Designing a minibinder against the Gp37 protein

The target was the Gp37 protein, or possibly one domain of it, with this sequence: MAATVEIIDALVARLQARLPGLQVEYFPERPAEYRLNHPAGALLVSYLSSQFAAPVDAGIVAQPRTLKLSVTVVLRQLNGRTGAVAVLDDVRRALVGYRLPDCRKLQAAGERFLGQNSNLWQYATDFTALAMQVEEDEVDADPRLSQVNHEEHP

Its binding site combined largely nonpolar strands with loops bearing both acidic and basic side chains. The starting binder was a helical minibinder of 94 residues: HPPPLSPAAKEGLVREFYAEVEALIRQVMRENPGSPDLEQQILELLFFGYSLELALEANDFDEIERMMTEDDYTPDLERAAAVLRALYEKYAAQ

Predicted starting complex, target first:
């Protein structure tokens, strides 16, 4: 099963491909120190949470997992076709229905204005994806091994 | 629409379905040793089972019928759908 970091990397890659006019990166570890260095704007990606449902008993432990992922839109302009509100539409078009590794299709979950800080307009737009938390050892530890012997030479 | 299954019938159906999912997982592992697609095949069976649980909880017969009758399943999912058809008929007759 894909690791959480692989899922986030795929989300970043998708946004880079679909919105090449913006800087796409992980949400900064020190947000108060963040400075926008891109002329147009940025999309900052973060993992917010997962909710785990009760496990199923299919001979292995498997739990439905709903990931919540967030994209922070950071732009110098609020309005117009190149402003933050228009970029939110573009982010939703890029992501709703897209499949991240080992997930079902992304769904929009919520969207909100964060404010203006340091002359930058900021919005968050959130998405969920259904995945599965599966016990590693039972799936990978099948005791039956097929081994292919080398060919004999005459 | 047929009447909703009782809580006991839903529980029995889900339990038997996941016993069959275990058997299907073991078969997929036997048939595809070392396949790079093995994990995805297992995931699809688990997602099918979870979709069934949600549909039964919601008494969503249209979704259950769609799951039983969908015509573009992979071979593994067609086996899961066949299991569902047999079990649904069994528990709906109670």
């Amino acid at each position: 099963m894909a690791a959480t970091v692989e899922i986030i990397d795929a989300l970043v890659a998708r946004l880079q491909a679909r919105l090449p006019g913006l800087q796409v990166e992980y949400f900064p570890e020190r947000p108060a120190e963040y400075r926008l260095n891109h002329p147009a704007g940025a999309l900052l990606v973060s993992y917010l949470s997962s909710q785990f449902a009760a496990p199923v008993d299919a001979g292995i432990v498997a739990q439905p997992r709903t990931l919540k992922l967030s994209v922070t839109v950071v732009l110098r302009q609020l309005n117009g076709r190149t402003g933050a509100v228009a970029v939110l539409d573009d982010v939703r078009r890029a992501l709703v229905g897209y499949r991240l590794p080992d997930c079902r299709k992304l769904q929009a979950a919520g969207e909100r204005f964060l404010g203006q800080n340091s002359n930058l307009w900021q919005y968050a737009t959130d998405f969920t994806a259904l995945a599965m938390q599966v016990e590693e050892d039972e799936v990978d530890a099948d005791p039956r091994l097929s081994q292919v012997n080398h060919e004999e030479h005459p | 629409h047929p009447p909703p299954l009782s809580p006991a019938a839903k529980e029995g159906l889900v339990r038997e379905f996941y016993a069959e999912v275990e058997a299907l997982i073991r078969q997929v592992m036997r048939e595809n040793p070392g396949s790079p697609d093995l994990e995805q095949q297992i995931l699809e069976l688990l997602f099918f089972g979870y979709s069934l649980e949600l549909a039964l909880e919601a008494n969503d017969f249209d979704e259950i019928e769609r799951m039983m009758t969908e015509d573009d399943y992979t071979p593994d999912l067609e086996r899961a759908a066949a299991v569902l058809r047999a079990l649904y008929e069994k528990y709906a007759a109670q």

All structures and outcomes described here were computed predictions, and none was measured in an experiment.

At the start, the binder's first helix laid Tyr18 against target Val56 and Glu22 against target Ala58 and Gly59. Its second helix presented Leu43, Leu46, Phe47 and Tyr50 to a patch formed mainly by target Ala62, Pro64, Leu130, Ala131 and Met132, with Asp102 and Arg104 at its border. Each trial edited the current lead, meaning the best design so far, and was ranked against it.

The first trial put serine in place of Tyr18 and tyrosine in place of Phe48, and predicted binding was far weaker. Binder Tyr18 had rested on target Val56, whereas Phe48, in the second helix, had only grazed target Arg104. The variant could not be placed on the target with confidence. A small polar serine would cover valine poorly, making it the likelier cause, but the two edits were not separated.

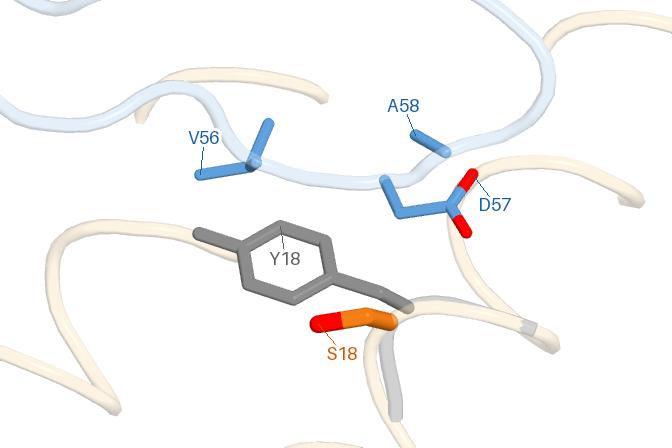
Serine (orange) in place of binder Tyr18 (gray), overlaid on the earlier pose, with target Val56, Asp57 and Ala58 in blue. Dashes in these pictures mark polar contacts in a single prediction; the text counts only contacts that most of the models share.

Asparagine in place of Met29, in the first helix, left predicted binding about the same. Neither side chain kept a steady contact with the target, which may explain why trading a nonpolar group for a neutral amide mattered little, although the binder shifted its position. The edit was not kept.

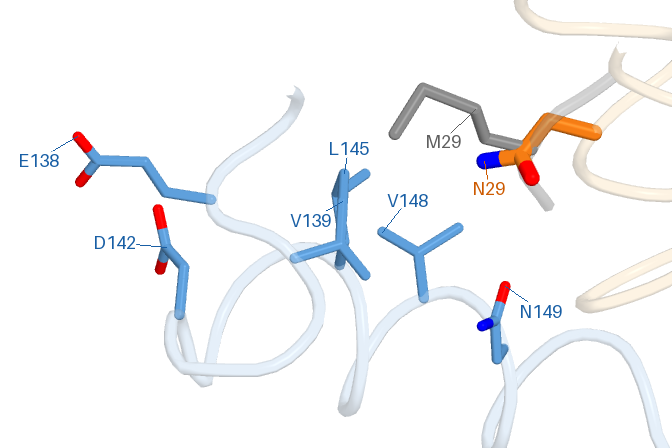
Asparagine in place of binder Met29, with target residues including Glu138, Val139 and Asp142.

Tyrosine in place of Phe47 brought a large predicted loss. The phenyl ring had sat among target Arg104, Leu130, Ala131 and Met132, and the variant had no reliable binding pose. Since tyrosine adds only a hydroxyl, this site may have lacked either the room or a hydrogen-bonding partner for that group.

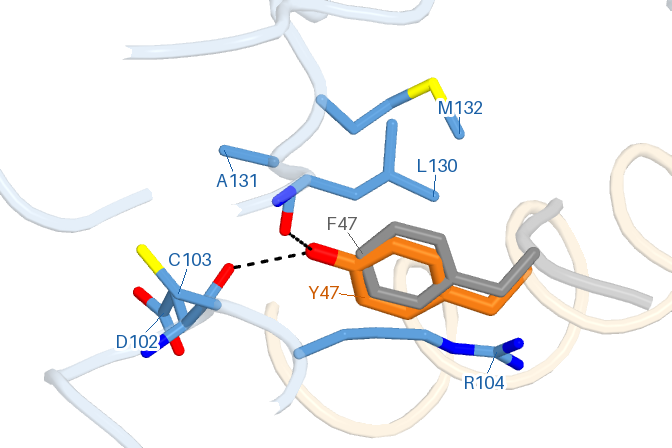
Tyrosine in place of binder Phe47, with target Arg104, Leu130, Ala131 and Met132.

With leucine in place of Phe47, the design also ranked far worse, and its placement was uncertain. Being nonpolar was evidently not enough here. The shorter, branched leucine may have been unable to reach the surface that the ring had covered.

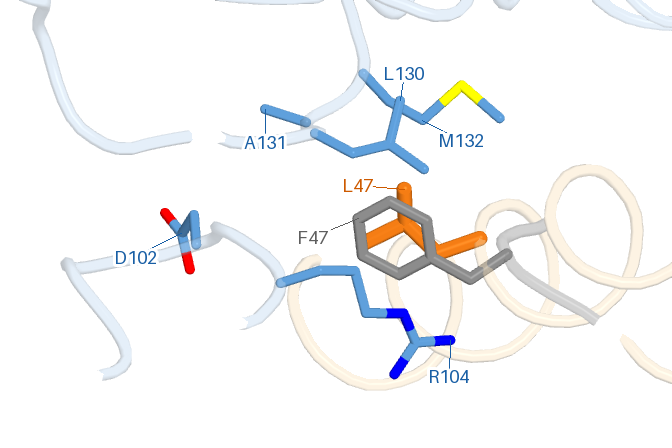
Leucine in place of binder Phe47, with target Arg104, Leu130 and Met132.

Glutamine in place of Glu22 was predicted to impair binding severely. The glutamate had lain against target Ala58 and Gly59, and no dependable pose emerged for its replacement. Glutamine has nearly the same size, and no salt bridge to the target was lost, so the contacts did not explain this result.

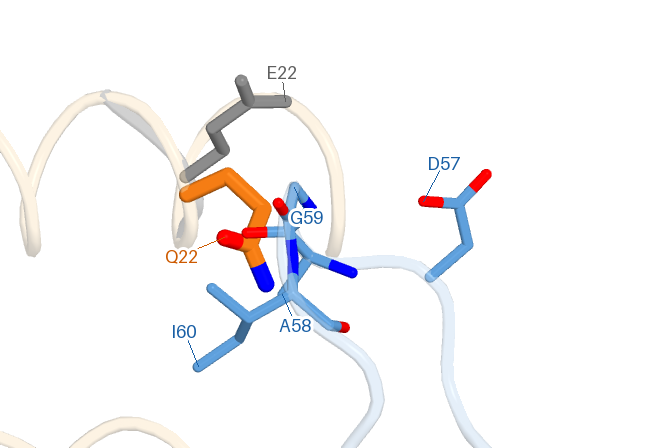
Glutamine in place of binder Glu22, overlaid on the earlier pose, with target Asp57, Ala58, Gly59 and Ile60.

The next trial combined tryptophan in place of Phe47 with tyrosine in place of Glu53, and ranked far worse. Binder Glu53, in the second helix, had only brushed target Val56, while Phe47 lay at the heart of the interface. The larger indole may have crowded its neighbours, but with two edits and no trustworthy pose, the cause remained open.

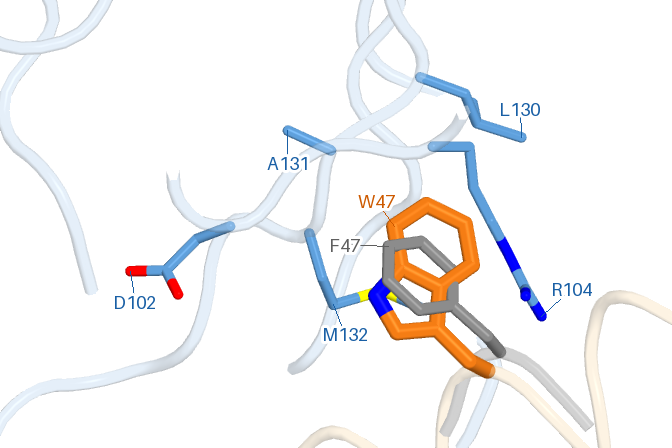
Tryptophan in place of binder Phe47, with target Arg104, Leu130, Ala131 and Met132.

Valine in place of Glu44 made predicted binding weaker. This second-helix glutamate had made no lasting target contact, and the variant's placement was uncertain, so the contacts offered no explanation. One possibility is that valine, which branches close to the backbone, suited the helix less well. The starting design remained the current lead.

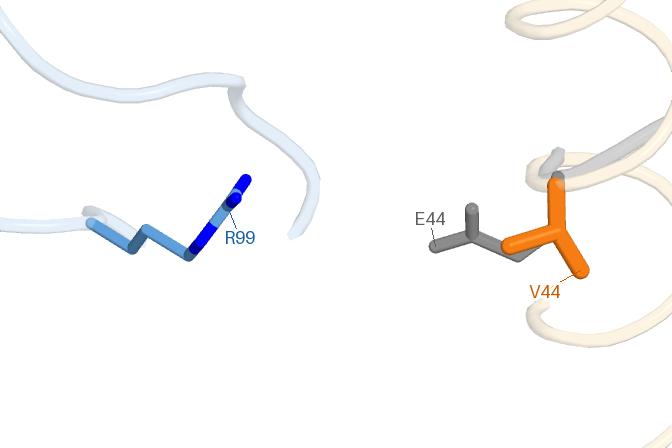
Valine in place of binder Glu44, with target Arg99.

Arginine in place of Met29 produced a predicted gain. Where methionine had found no steady partner, arginine formed a salt bridge with target Asp137, in an acidic loop. Since the short, neutral asparagine had made no difference here, reach and positive charge probably accounted for the gain. This variant became the current lead.

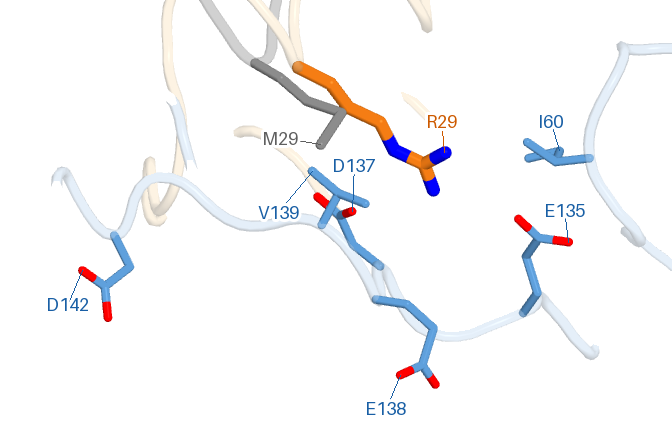
Arginine in place of binder Met29, with target residues including Glu135, Asp137 and Glu138.

With valine in place of Pro33, the ranking was essentially unchanged. The position lay in the loop between the binder's first two helices, and neither residue engaged the target consistently. Proline was retained.

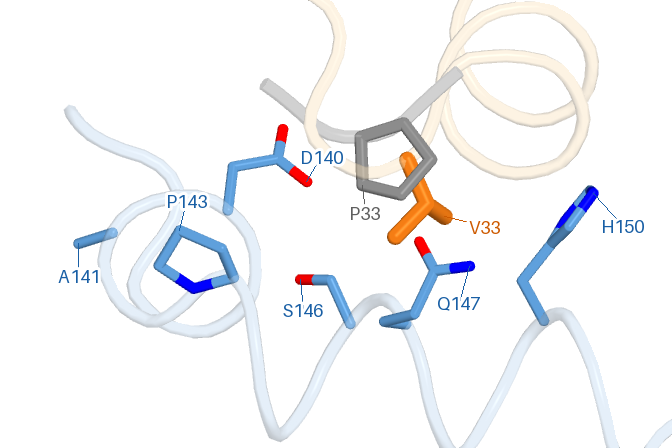
Valine in place of binder Pro33, with target residues including Asp140, Ala141 and Pro143.

Tyrosine in place of both Glu22 and Phe47 gave far weaker predicted binding. The edits altered residues that had met target Ala58 and Gly59 and the patch around target Met132, and left no reliable pose. Tyrosine at position 47 had already caused a large loss alone, so little could be learned about tyrosine at position 22.

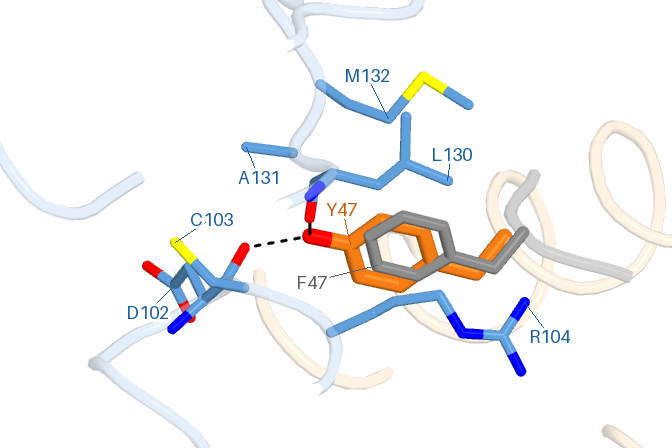
Tyrosine in place of binder Phe47, with target Asp102, Arg104, Leu130 and Met132.

Alanine in place of Arg29, together with valine in place of Leu43, ranked worse. Alanine gave up the salt bridge to target Asp137. Binder Leu43 had nestled against target Met1, Asp102 and Met132, whereas the shorter valine only skimmed Asp102. The binder also shifted, bringing its Glu39 against target Met1 and the like-charged Asp102. Any of these changes could have contributed, and neither edit was kept.

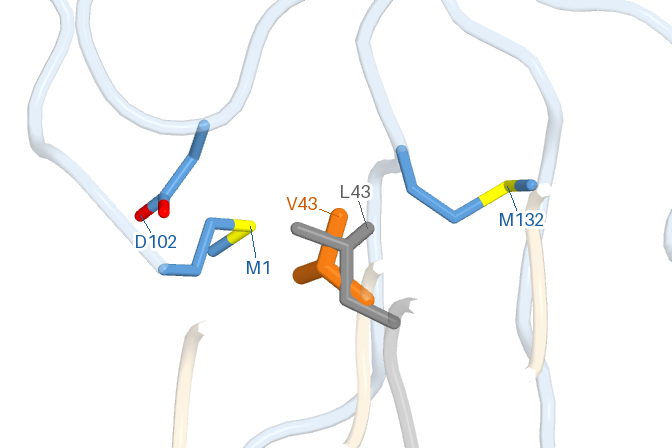
Valine in place of binder Leu43, with target Met1, Asp102 and Met132.

Isoleucine in place of Pro33 and lysine in place of Phe47 led to a large predicted loss. No convincing complex was obtained. The proline had held no steady contact, so suspicion fell on the lysine, which would bring a positive charge onto a nonpolar patch next to target Arg104.

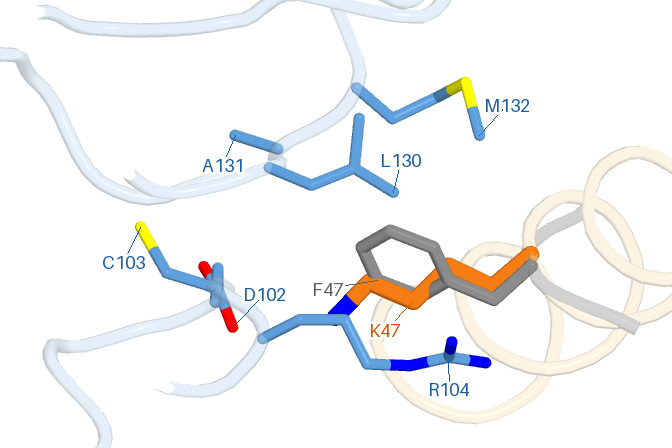
Lysine in place of binder Phe47, overlaid on the earlier pose, with target Arg104, Leu130 and Met132.

Tyrosine in place of Pro33 and phenylalanine in place of Ile42 left predicted binding much as it was. The tyrosine gave the binder's loop contacts with target Asp140 and Ala141. In the second helix, isoleucine had scarcely reached target Ile60, while phenylalanine lay against Met1, Ile60 and Val134. Binder Arg29 also gained a hydrogen bond to the backbone of target Glu135. These added contacts brought no evident benefit, for unclear reasons, and the edits were not carried forward.

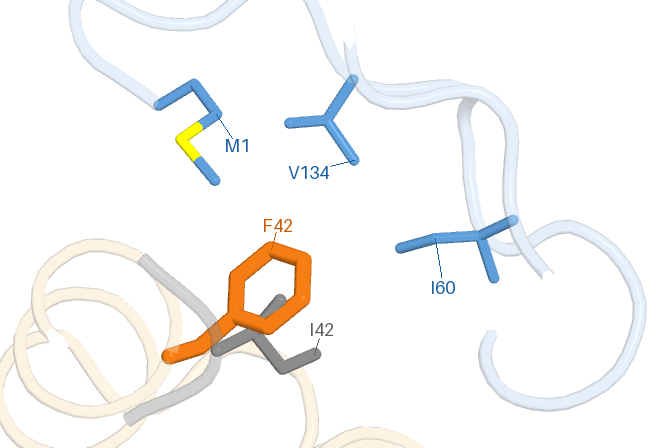
Phenylalanine in place of binder Ile42, with target Met1, Ile60 and Val134.

Glycine in place of Pro33, paired with arginine in place of Tyr50, was predicted to impair binding greatly. The tyrosine had covered target Pro64 and Leu130, and the variant could not be positioned reliably. A charged arginine probably matched that nonpolar surface less well than a flat ring, although glycine could also have loosened the binder's loop.

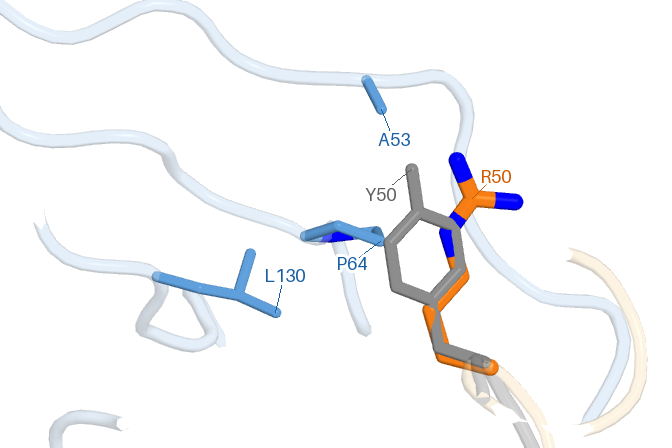
Arginine in place of binder Tyr50, overlaid on the earlier pose, with target Ala53, Pro64 and Leu130.

With arginine in place of both Glu22 and Phe61, predicted binding was stronger. Binder Arg22 preserved the contacts with target Ala58 and Gly59 and also lay along target Asp57, forming a salt bridge to its side chain and a hydrogen bond to its backbone. Position 61, in the third helix, had no steady target contact before or after. The new charge pair was therefore the likelier source of the gain, though it was not tested alone. Both edits entered the current lead.

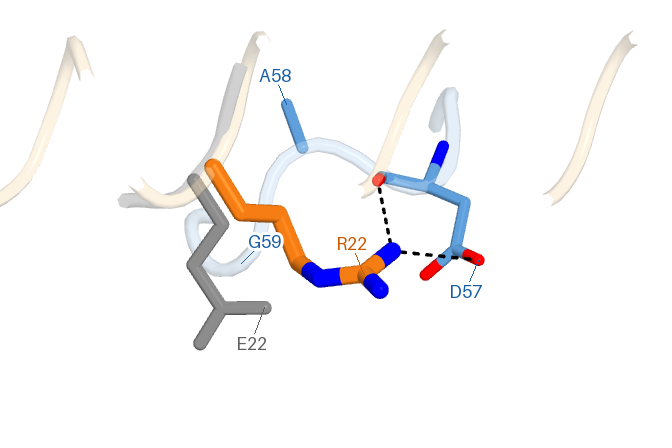
Arginine in place of binder Glu22, with target Asp57, Ala58 and Gly59.

Glutamate in place of both Ser51 and Arg85 was predicted to improve binding. The serine, in the second helix, had formed a hydrogen bond with target Arg104, whereas the longer glutamate lay against that arginine and made a salt bridge. Binder Glu44 gained a salt bridge to the same residue. Position 85, in the fourth helix, stayed out of steady contact. Better charge pairing around target Arg104 plausibly explained the result, although an indirect effect of Glu85 could not be excluded. Both edits were kept.

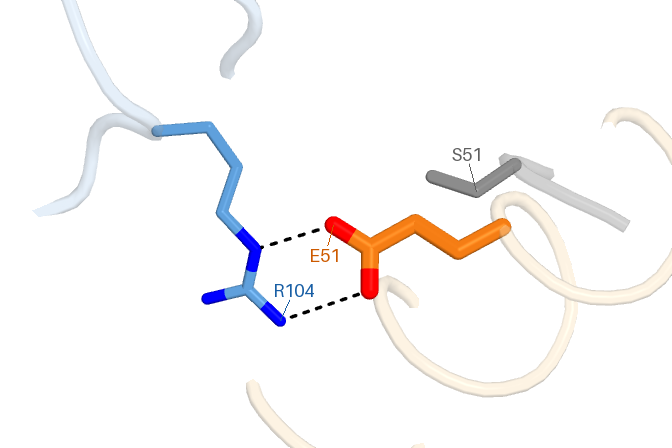
Glutamate in place of binder Ser51, with target Arg104.

A variant with tryptophan in place of Val21 and valine in place of Leu43 ranked far worse. Binder Val21, in the first helix, had hardly met target Ala58, while tryptophan pressed against both Val56 and Ala58. However, binder Tyr18 lost its contacts with target Val56 and Asp57, and binder Arg22 lost target Gly59. Valine at position 43 still met target Met1 and Asp102 but no longer reached Met132. The bulky indole may have displaced its neighbours while valine left a gap, and their shares of the loss could not be separated.

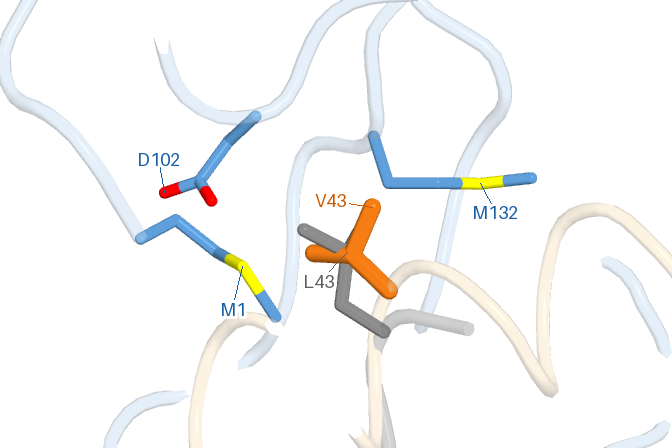
Valine in place of binder Leu43, shown with target Met1, Asp102 and Met132.

Arginine in place of Gln40 and methionine in place of Phe47 yielded a predicted gain. The glutamine, in the second helix, had made only glancing contact with target Asp102, whereas arginine settled against it in a salt bridge. Methionine retained the ring's contacts with target Arg104, Ala131 and Met132 but gave up Asp102, Cys103 and Leu130. Elsewhere, binder Arg29 gained a hydrogen bond to the backbone of target Glu135, and binder Glu39 came near the like-charged target Asp137. Flexible, unbranched methionine may have fitted where leucine could not, but it may merely have been tolerated while Arg40 supplied the gain. Both edits were kept.

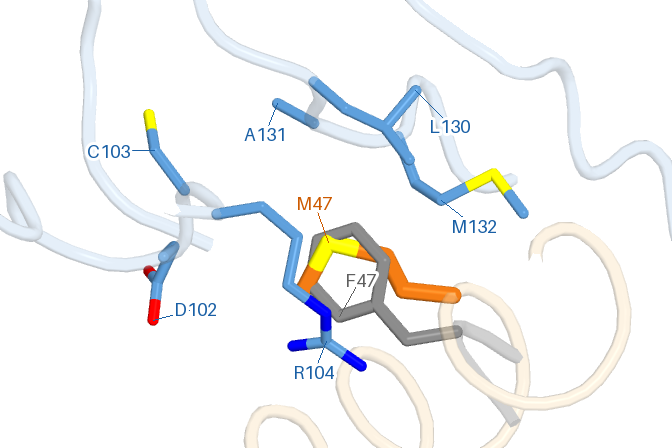
Methionine in place of binder Phe47, with target residues including Arg104, Leu130, Ala131 and Met132.

That variant was the best overall and ranked far better than the start, with a confidently predicted interface. It carried Arg22, Arg29, Arg40, Met47, Glu51, Arg61 and Glu85, and had this sequence: HPPPLSPAAKEGLVREFYAEVRALIRQVRRENPGSPDLERQILELLMFGYELELALEANDRDEIERMMTEDDYTPDLERAAAVLEALYEKYAAQ

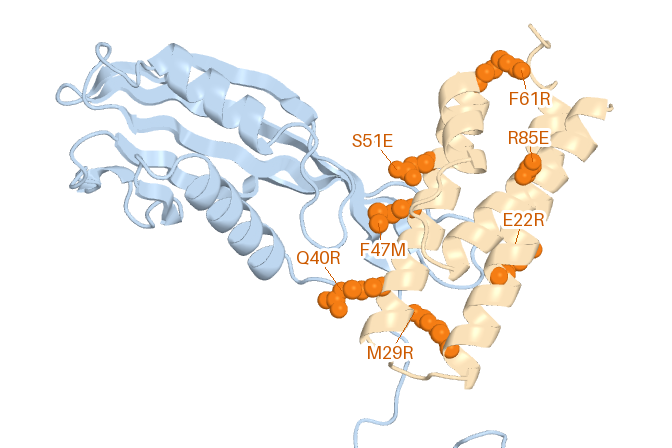
The whole final complex, with the target pale blue, the binder pale orange and the side chains that differ from the start as orange spheres.

For this target, the predictions favored a closely fitted nonpolar centre, supplied by the binder's second helix. Leu43 and Leu46 met target Met132, Tyr50 covered target Val56, Pro64 and Leu130, and position 47 suited phenylalanine or, at least alongside Arg40, methionine. From the first helix, Tyr18 and Ile25 extended this surface over target Val56 and Ile60, respectively.

Around that centre, they favored long side chains opposite in charge to the target's loops. Binder arginines at 22, 29 and 40 faced target Asp57, Asp137 and Asp102, although in the final model Arg29 rested on Asp137 and bonded to the backbone of target Glu135 without its earlier salt bridge. Binder glutamates at 44 and 51 paired with target Arg104, and Glu44 also with target Arg99.

The predictions argued against tyrosine or leucine at binder position 47, glutamine at 22 and valine at 44. Less certainly, because the evidence came from paired edits, they disfavored tryptophan or lysine at 47, a shorter side chain at 43, added bulk at 21, and loss of the aromatic rings at 18 and 50. Extra aromatic contact at 33 and 42 offered no predicted advantage.